# Fitting a minibinder to the helices of a response regulator

A protein surface made mostly of nonpolar side chains, with an acidic one among them, poses a double problem: a binder must match its shape closely enough to displace water while accommodating the charge. The surface here belongs to a response regulator from Emcibacteraceae, and the binder has 63 residues.

Target sequence: MNFSNISILVVDDNENMVTLLQAMLTAFGNEQLKVAYSAQDALKIMKNWTPDLIITDWRMKPMGGYEFVKLMRSENNFPECFTPIIVVSAYSEITRVKEAQAVGVNQFLVKPVSPESLYKRIMWTIQHPFQYRLVDGRYVPVFDSSAQNKTLSGRKVKDEDSFVWDIDDEVEGDGIIYN

Starting binder: KKYQFEATEIGQQVLKALAVVYAFENGISMPLTKEIIIEAADKNSEKRPEHFKKYGVYYKEIN

The predicted pose of the binder on its target:
Amino acid sequence: MNFSNISILVVDDNENMVTLLQAMLTAFGNEQLKVAYSAQDALKIMKNWTPDLIITDWRMKPMGGYEFVKLMRSENNFPECFTPIIVVSAYSEITRVKEAQAVGVNQFLVKPVSPESLYKRIMWTIQHPFQYRLVDGRYVPVFDSSAQNKTLSGRKVKDEDSFVWDIDDEVEGDGIIYN
Amino acid sequence: KKYQFEATEIGQQVLKALAVVYAFENGISMPLTKEIIIEAADKNSEKRPEHFKKYGVYYKEIN
Repeated sequence: MNFSNISILVVDDNENMVTLLQAMLTAFGNEQLKVAYSAQDALKIMKNWTPDLIITDWRMKPMGGYEFVKLMRSENNFPECFTPIIVVSAYSEITRVKEAQAVGVNQFLVKPVSPESLYKRIMWTIQHPFQYRLVDGRYVPVFDSSAQNKTLSGRKVKDEDSFVWDIDDEVEGDGIIYN
Repeated sequence: KKYQFEATEIGQQVLKALAVVYAFENGISMPLTKEIIIEAADKNSEKRPEHFKKYGVYYKEIN
């Protein structure tokens, strides 16, 4: 897998978070990265450039992640309606995982974002393409346990229809060598 | 040989990110050890020395 050839769009209205994500993705070797500080700017960028992956914050202003993903999944947004979307969100929004899946989110990443969790989530998403179903004029990813769980193998919540969510990135990571 | 790294908060995440890729490419299991982080940093400092300056990561060999 050549990570440098994957085009990634980062969408987050927090400048510090964009800086952090950009630094991590660049360190991973990505060379086709664009950043947007709002959902509206992201839509403008995508008029002439189709990313292979979108990483977006959930709470943004004036257009939040929910509305942004909903717009992306419109059947009239072909073929960008099939672009994989990873949402970055705080723990306080975990109870909205099923709502995010229903609007069209492929994967969910809990803040604070670590390099390990980010890398694993991106690589998994790219290596395991989703099937999509048309529901009320929007394409939503299918979370079929018979197909997706075999390719996701590893962590599962107690409910087989639940969004796969991995929180093993709370490793205490100063990772810096002293002395 | 030992190294001392001086890095901003973002630079620390960059060092970990380099180590994650290195571990993945070499089939090294998690969790990352300090030795793996140092090894990855050494290999990347040879390839992309300006990358370290950009994120405020400095290191030097110490005895």

At the outset, the binder's first helix lies across the target's L20, A23, M24, A27, F28, P115, E116 and Y119. Every structure and outcome below comes from computational prediction, not from experiment. Each round mutates the binder and compares it with the baseline, the best design so far.

## Round 1

The first mutation is K to R at position 16, in the first helix, where lysine rests against the target's P115. Predicted affinity rises, and R16 enters the baseline. The binder shifts, keeping the proline contact and adding a salt bridge to the target's E116. Arginine's longer reach and broad charged group probably make that pairing easier.

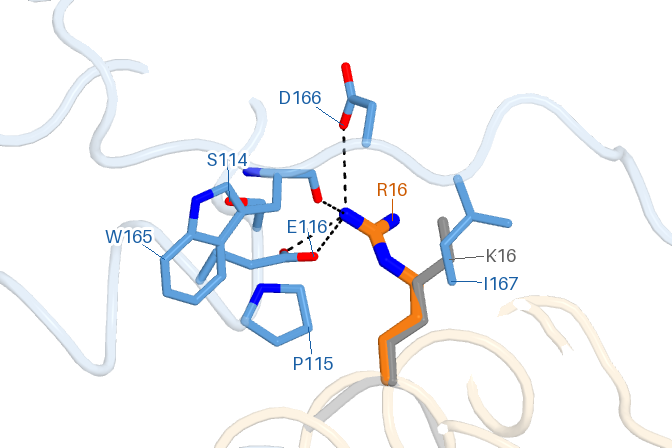
K to R at position 16 near target P115 and E116, with the old side chain gray, the new one orange and target residues blue. Here and below, any dashes link polar atoms that lie close in one sampled model; a bond that most other predictions lack is treated as absent in the text.

## Round 2

Next comes R to Y at position 16, replacing the partner of the target's P115 and E116. This is expected to hurt, so arginine stays. In a shifted pose, tyrosine still meets the proline but cannot form the salt bridge, the likely cause.

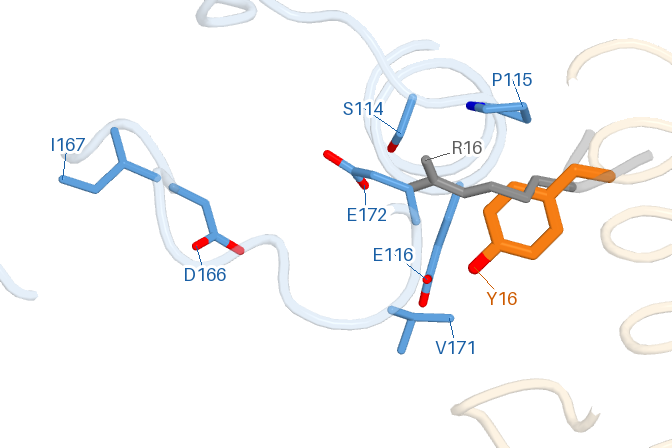
R to Y at position 16, with target S114, P115 and E116.

## Round 3

E to Y at position 6, in the binder's strand, accompanies P to K at position 49, in its third helix. Neither original residue has a steady target contact. Predicted affinity rises, and both are kept.

The pose moves, and Y6 lies against E172, G175 and I177 in the target's C-terminal tail, hydrogen bonding to the E172 backbone. Binder F5 and A7 pair their backbones with target Y178 and I176, and binder Q4 bonds to target N179. K49 makes no steady contact, so the tail pairing is a tempting explanation, but neither mutation is isolated.

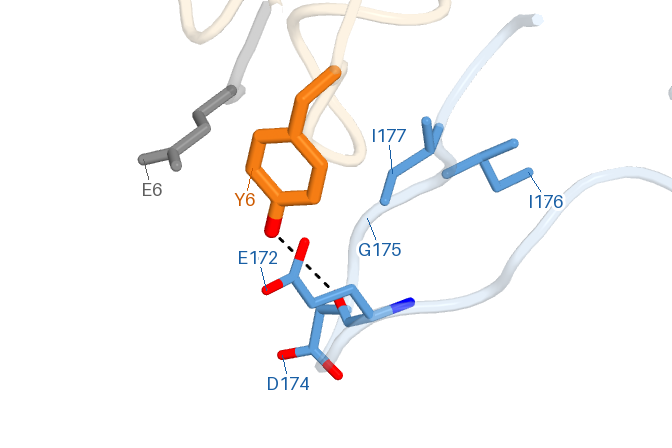
E to Y at position 6, with target E172, G175 and I177.

## Round 4

This round combines A to G at position 17 with F to L at position 52. Alanine sits against the target's F28 and P115, while phenylalanine has no steady contact. Predicted affinity falls sharply, and both are dropped. No reliable pose emerges. Glycine may loosen the helix and leave a gap, or the smaller leucine may weaken the binder's fold.

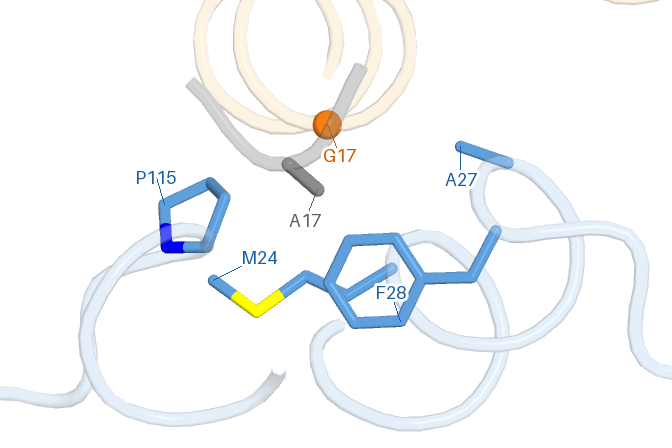
A to G at position 17, with target F28 and P115.

## Round 5

R to Y at position 16 returns, alongside I to L at position 38 in the second helix. Arginine now touches the target's P115, F163 and W165 and pairs with its E116 and D161; isoleucine touches its Y178. Predicted affinity holds roughly steady, and the baseline stands.

Y16 meets target P115 and F163 and bonds to the D161 backbone, while L38 only grazes the tail. Tail contacts may offset the lost salt bridges, which could explain the difference from round 2.

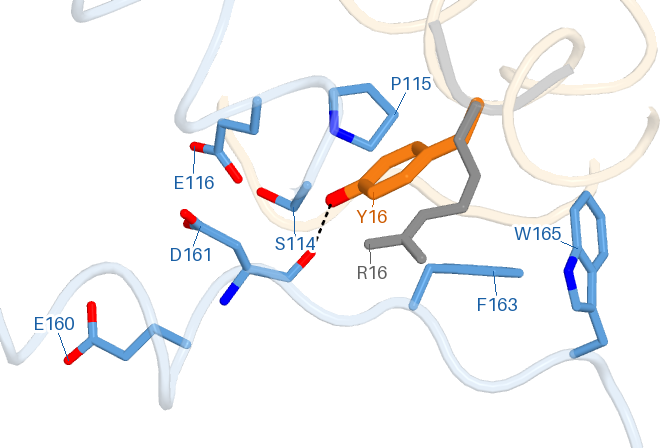
R to Y at position 16, with target P115, E116, D161 and F163.

## Round 6

The mutations are Q to W at position 12, which contacts the target's W165 and I176, and L to W at position 32, a loop residue against its F163. The pair is expected to hurt badly and is discarded. W12 retains only target I176, W32 meets target E116, and binder Q4 and F5 lose their hydrogen bonds to the tail. The bulky rings may crowd the tail out of place.

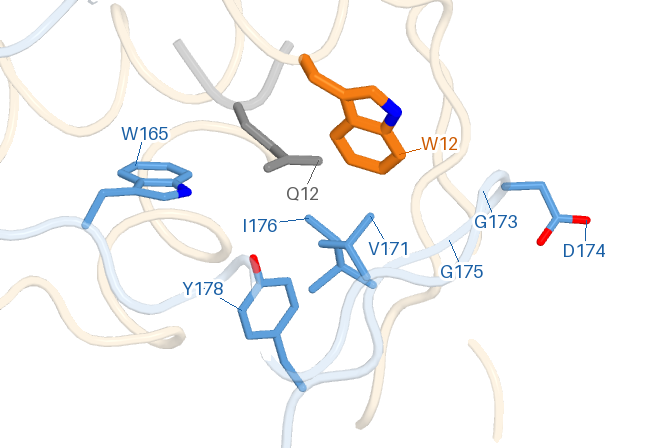
Q to W at position 12, with target W165 and I176.

## Round 7

A to V at position 7 comes with L to Y at position 15. Both original residues touch the target's Y178, and alanine also pairs with its I176 backbone. Predicted affinity falls steeply, leaving the baseline unchanged. The binder cannot be placed with confidence, perhaps because there is too little room for one or both larger side chains.

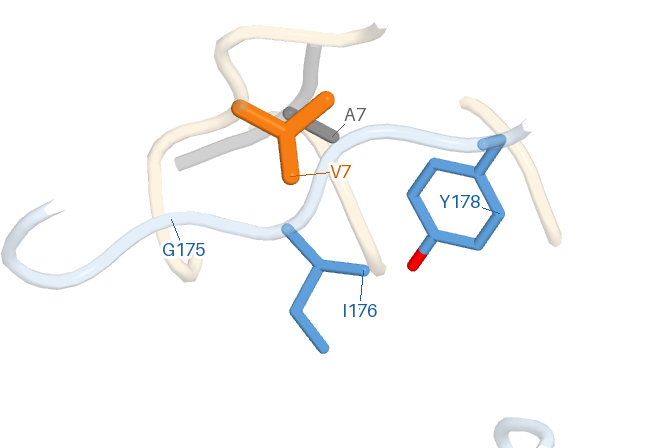
A to V at position 7, with target I176 and Y178.

## Round 8

R to K at position 16 is paired with Y to F at position 55. Arginine bridges to the target's E116 and D161, and tyrosine, in the third helix, touches its T19 and A23. Predicted affinity falls, so neither is kept.

K16 holds target D161 but loses E116, and F55 lies against target Q22, A23 and T26. The missing bridge echoes round 1, although removing the tyrosine hydroxyl may also matter.

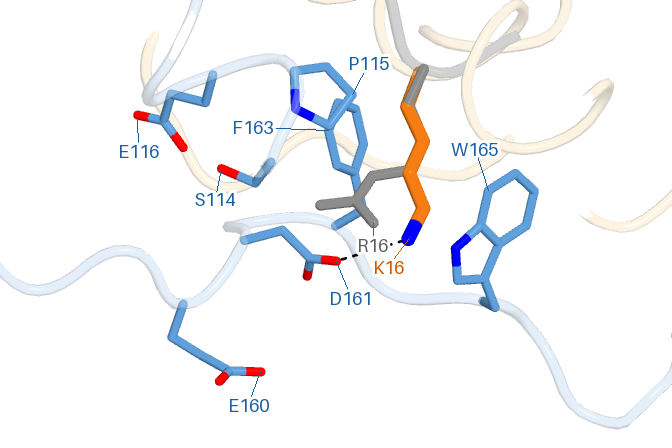
R to K at position 16, with target P115, E116 and D161.

## Round 9

L to S at position 18 changes a first-helix residue that covers the target's A27. It is expected to hurt, and leucine remains. Serine scarcely reaches the alanine, suggesting that this spot needs a larger nonpolar side chain to shield it from water.

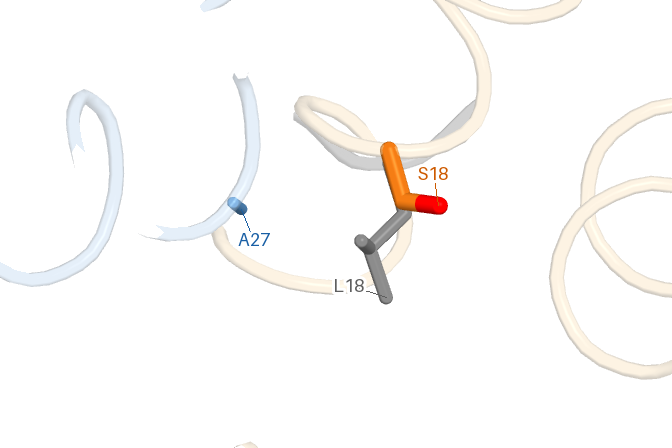
L to S at position 18, with target A27.

## Round 10

Y to F at position 6 joins A to M at position 17. Tyrosine bonds to the target's E172 backbone, and alanine touches its F28 and P115. A large fall in predicted affinity rules out the pair. No dependable pose results. Methionine may overfill the space alanine occupies, though phenylalanine also lacks tyrosine's hydrogen-bonding group.

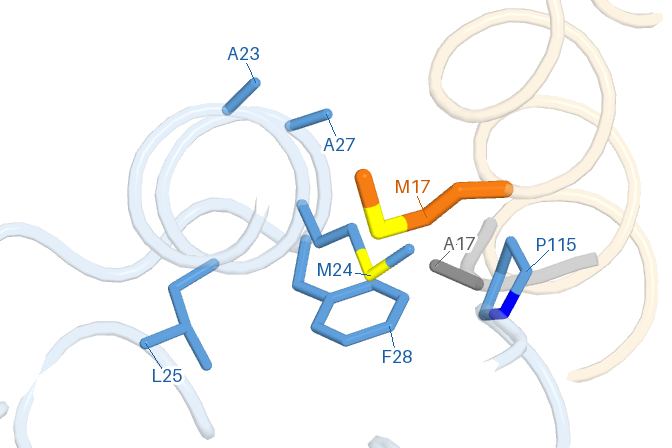
A to M at position 17, with target M24, F28 and P115.

## Round 11

Here the mutations are Y to F at position 3, which brushes the target's Y178, and I to K at position 37, which rests on its W165. They are expected to hurt and are set aside.

F3 has no steady contact, while K37 forms a salt bridge with target D174. The pose shifts, and binder Q4, F5 and A7 lose their bonds to the tail. The new bridge apparently does not repay the rearrangement.

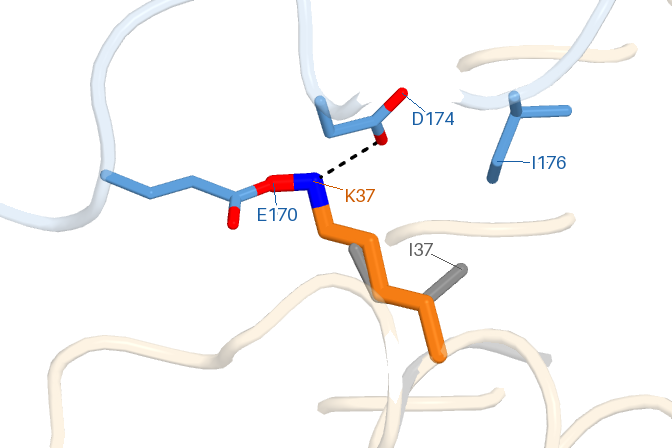
I to K at position 37, with target D174 and I176.

## Round 12

Y to E at position 6 restores the starting residue, together with H to D at position 51. Tyrosine holds the target's tail at E172, G175 and I177, and histidine touches its T26. Predicted affinity rises, and both join the baseline.

The pose shifts, E6 has no steady contact, D51 hardly reaches the threonine, and the strand's hydrogen bonds to the tail disappear. These losses do not explain the gain, but they suggest that the tail pairing is dispensable.

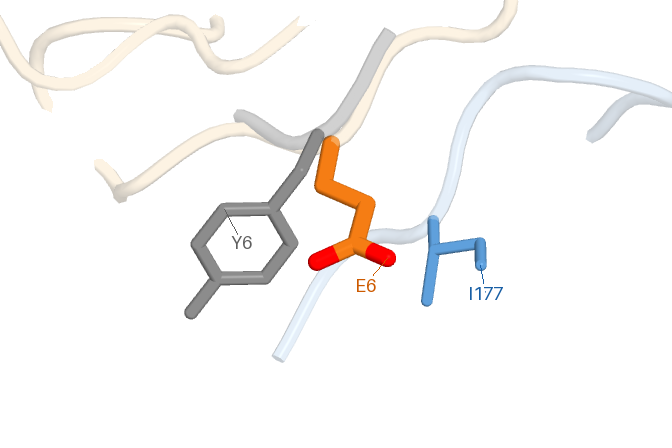
Y to E at position 6, with target I177.

## Round 13

F to W at position 5 and K to N at position 34 alter the strand and second helix, where neither residue steadily touches the target. The combination is expected to help and is carried forward. The replacements make no steady contacts either, so any benefit may lie within the binder's own fold.

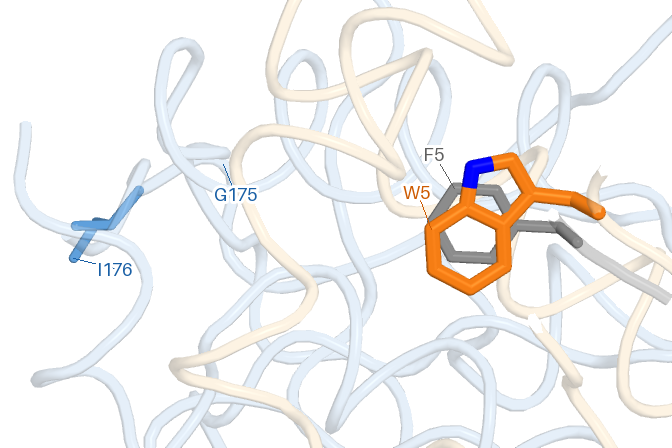
F to W at position 5, with target G175 and I176.

## Round 14

A to G at position 41 is tested with R to K at position 48. Alanine, in the second helix, has no steady target contact. Arginine, in a loop, touches the target's A27 and hydrogen bonds to the backbone of its T26 and A27. Predicted affinity falls a long way, and the baseline stays.

In the shifted pose, K48 only skims those residues, and G41 makes no steady contact. Lost hydrogen bonds, a helix loosened by glycine, or both could be responsible.

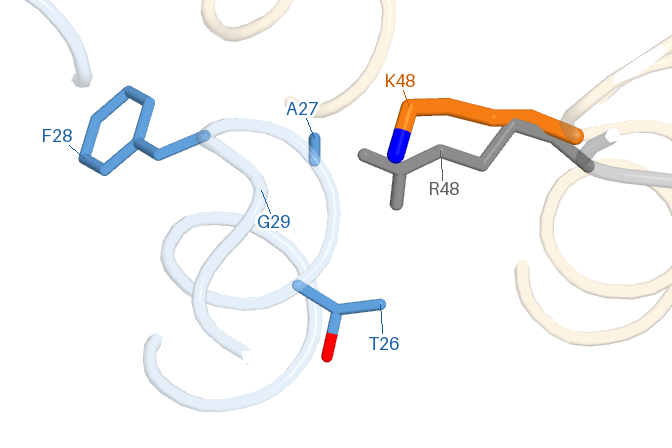
R to K at position 48, with target T26 and A27.

## Round 15

M to S at position 30, a loop residue against the target's E116, accompanies R to K at position 48, the partner of its T26 and A27. Predicted affinity changes little, and neither is adopted.

The binder shifts and S30 loses contact, but K48 keeps a bond to the target's T26 backbone. Lysine can therefore serve here, which points toward glycine, or the combination, as the trouble in round 14.

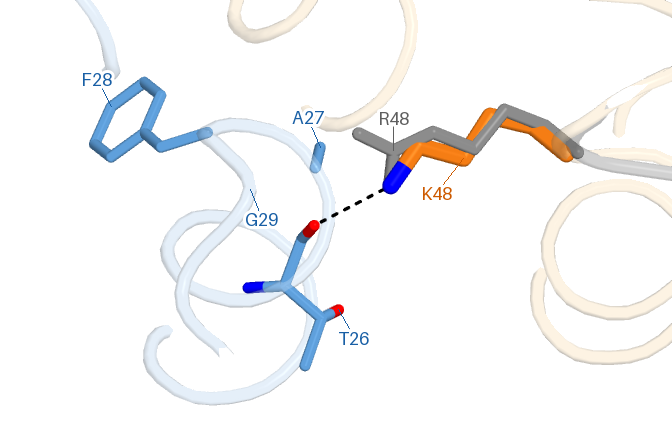
R to K at position 48, beside target T26, A27 and F28.

## Round 16

Q to K at position 13 is combined with L to S at position 18. Glutamine touches the target's L20, M24 and P115, and leucine covers its A27. The expected harm is large, and both are rejected.

K13 keeps only target L20, S18 makes marginal contact, and binder R48 loses its hold on target A27. Serine is already unfavorable alone, and a charge beside this nonpolar patch may add to the cost.

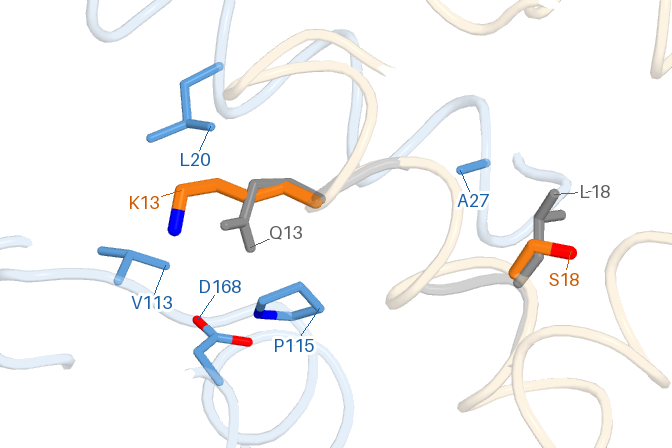
Q to K at position 13 and L to S at position 18, with target L20, A27 and P115.

## Round 17

V to L at position 14, facing the target's A23, comes with R to I at position 48, which bonds to its T26 and A27 backbone. Predicted affinity falls heavily, so the baseline is retained. The pose becomes uncertain. Isoleucine's side chain cannot donate hydrogen bonds as arginine and lysine do, and leucine may crowd the target helix.

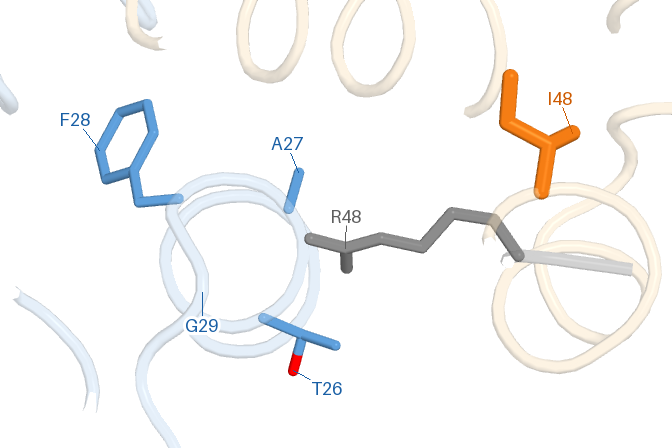
R to I at position 48, with target T26 and A27.

## Round 18

A to S at position 17 is paired with F to L at position 24. Alanine meets the target's F28 and P115, and phenylalanine its Y119. Predicted affinity is about the same, and the baseline stands.

S17 keeps target F28 but not P115, and L24 still touches target Y119, though binder V21 no longer does. Serine's similar size and leucine's nonpolar character probably preserve enough of the fit.

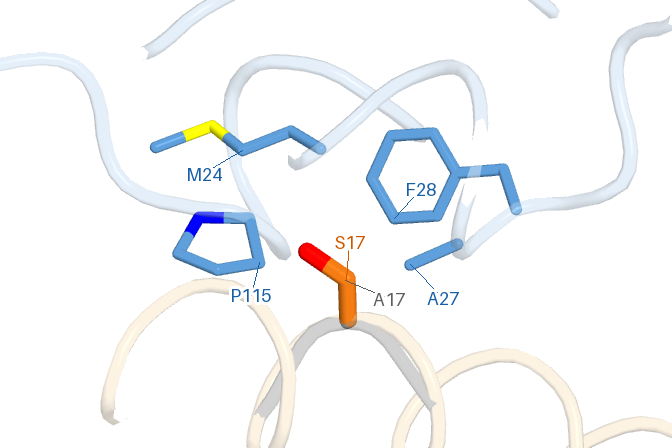
A to S at position 17, with target F28 and P115.

## What this target wants from a binder

The best design is the baseline from round 13, with a confidently modelled interface and much higher predicted affinity than the start. Its changed residues are W5, R16, N34, K49 and D51.

Final binder: KKYQWEATEIGQQVLRALAVVYAFENGISMPLTNEIIIEAADKNSEKRKEDFKKYGVYYKEIN

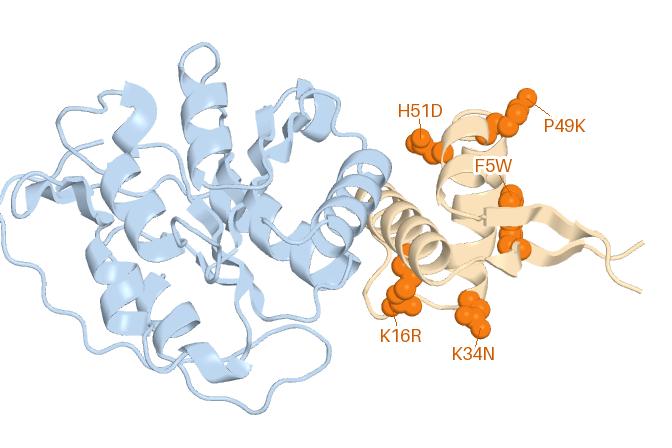
The final complex, with the target pale blue, the binder pale orange and side chains that differ from the start as orange spheres.

The predictions favor a binder whose first helix covers the target's nonpolar patch. Binder Q13 meets target L20, M24 and P115, while binder V14 and L18 cover target A23 and A27. Binder V20, V21 and F24 gather around target Y119, and leucine appears acceptable at position 24. Position 17, against target F28 and P115, seems to need a small side chain such as alanine or serine.

Two polar contacts complete the site. Arginine is favored at binder position 16, where it pairs with target E116. Position 48 appears to want a long hydrogen-bond donor, arginine or possibly lysine, for the target backbone at T26 and A27. Contacts with the target's tail seem optional.

The clearest mutations to avoid are serine at position 18 and the loss of arginine at 16. Paired mutations also argue, less directly, against glycine in the helices, added bulk at positions 14 and 17, a charge at 13 and a nonpolar residue at 48.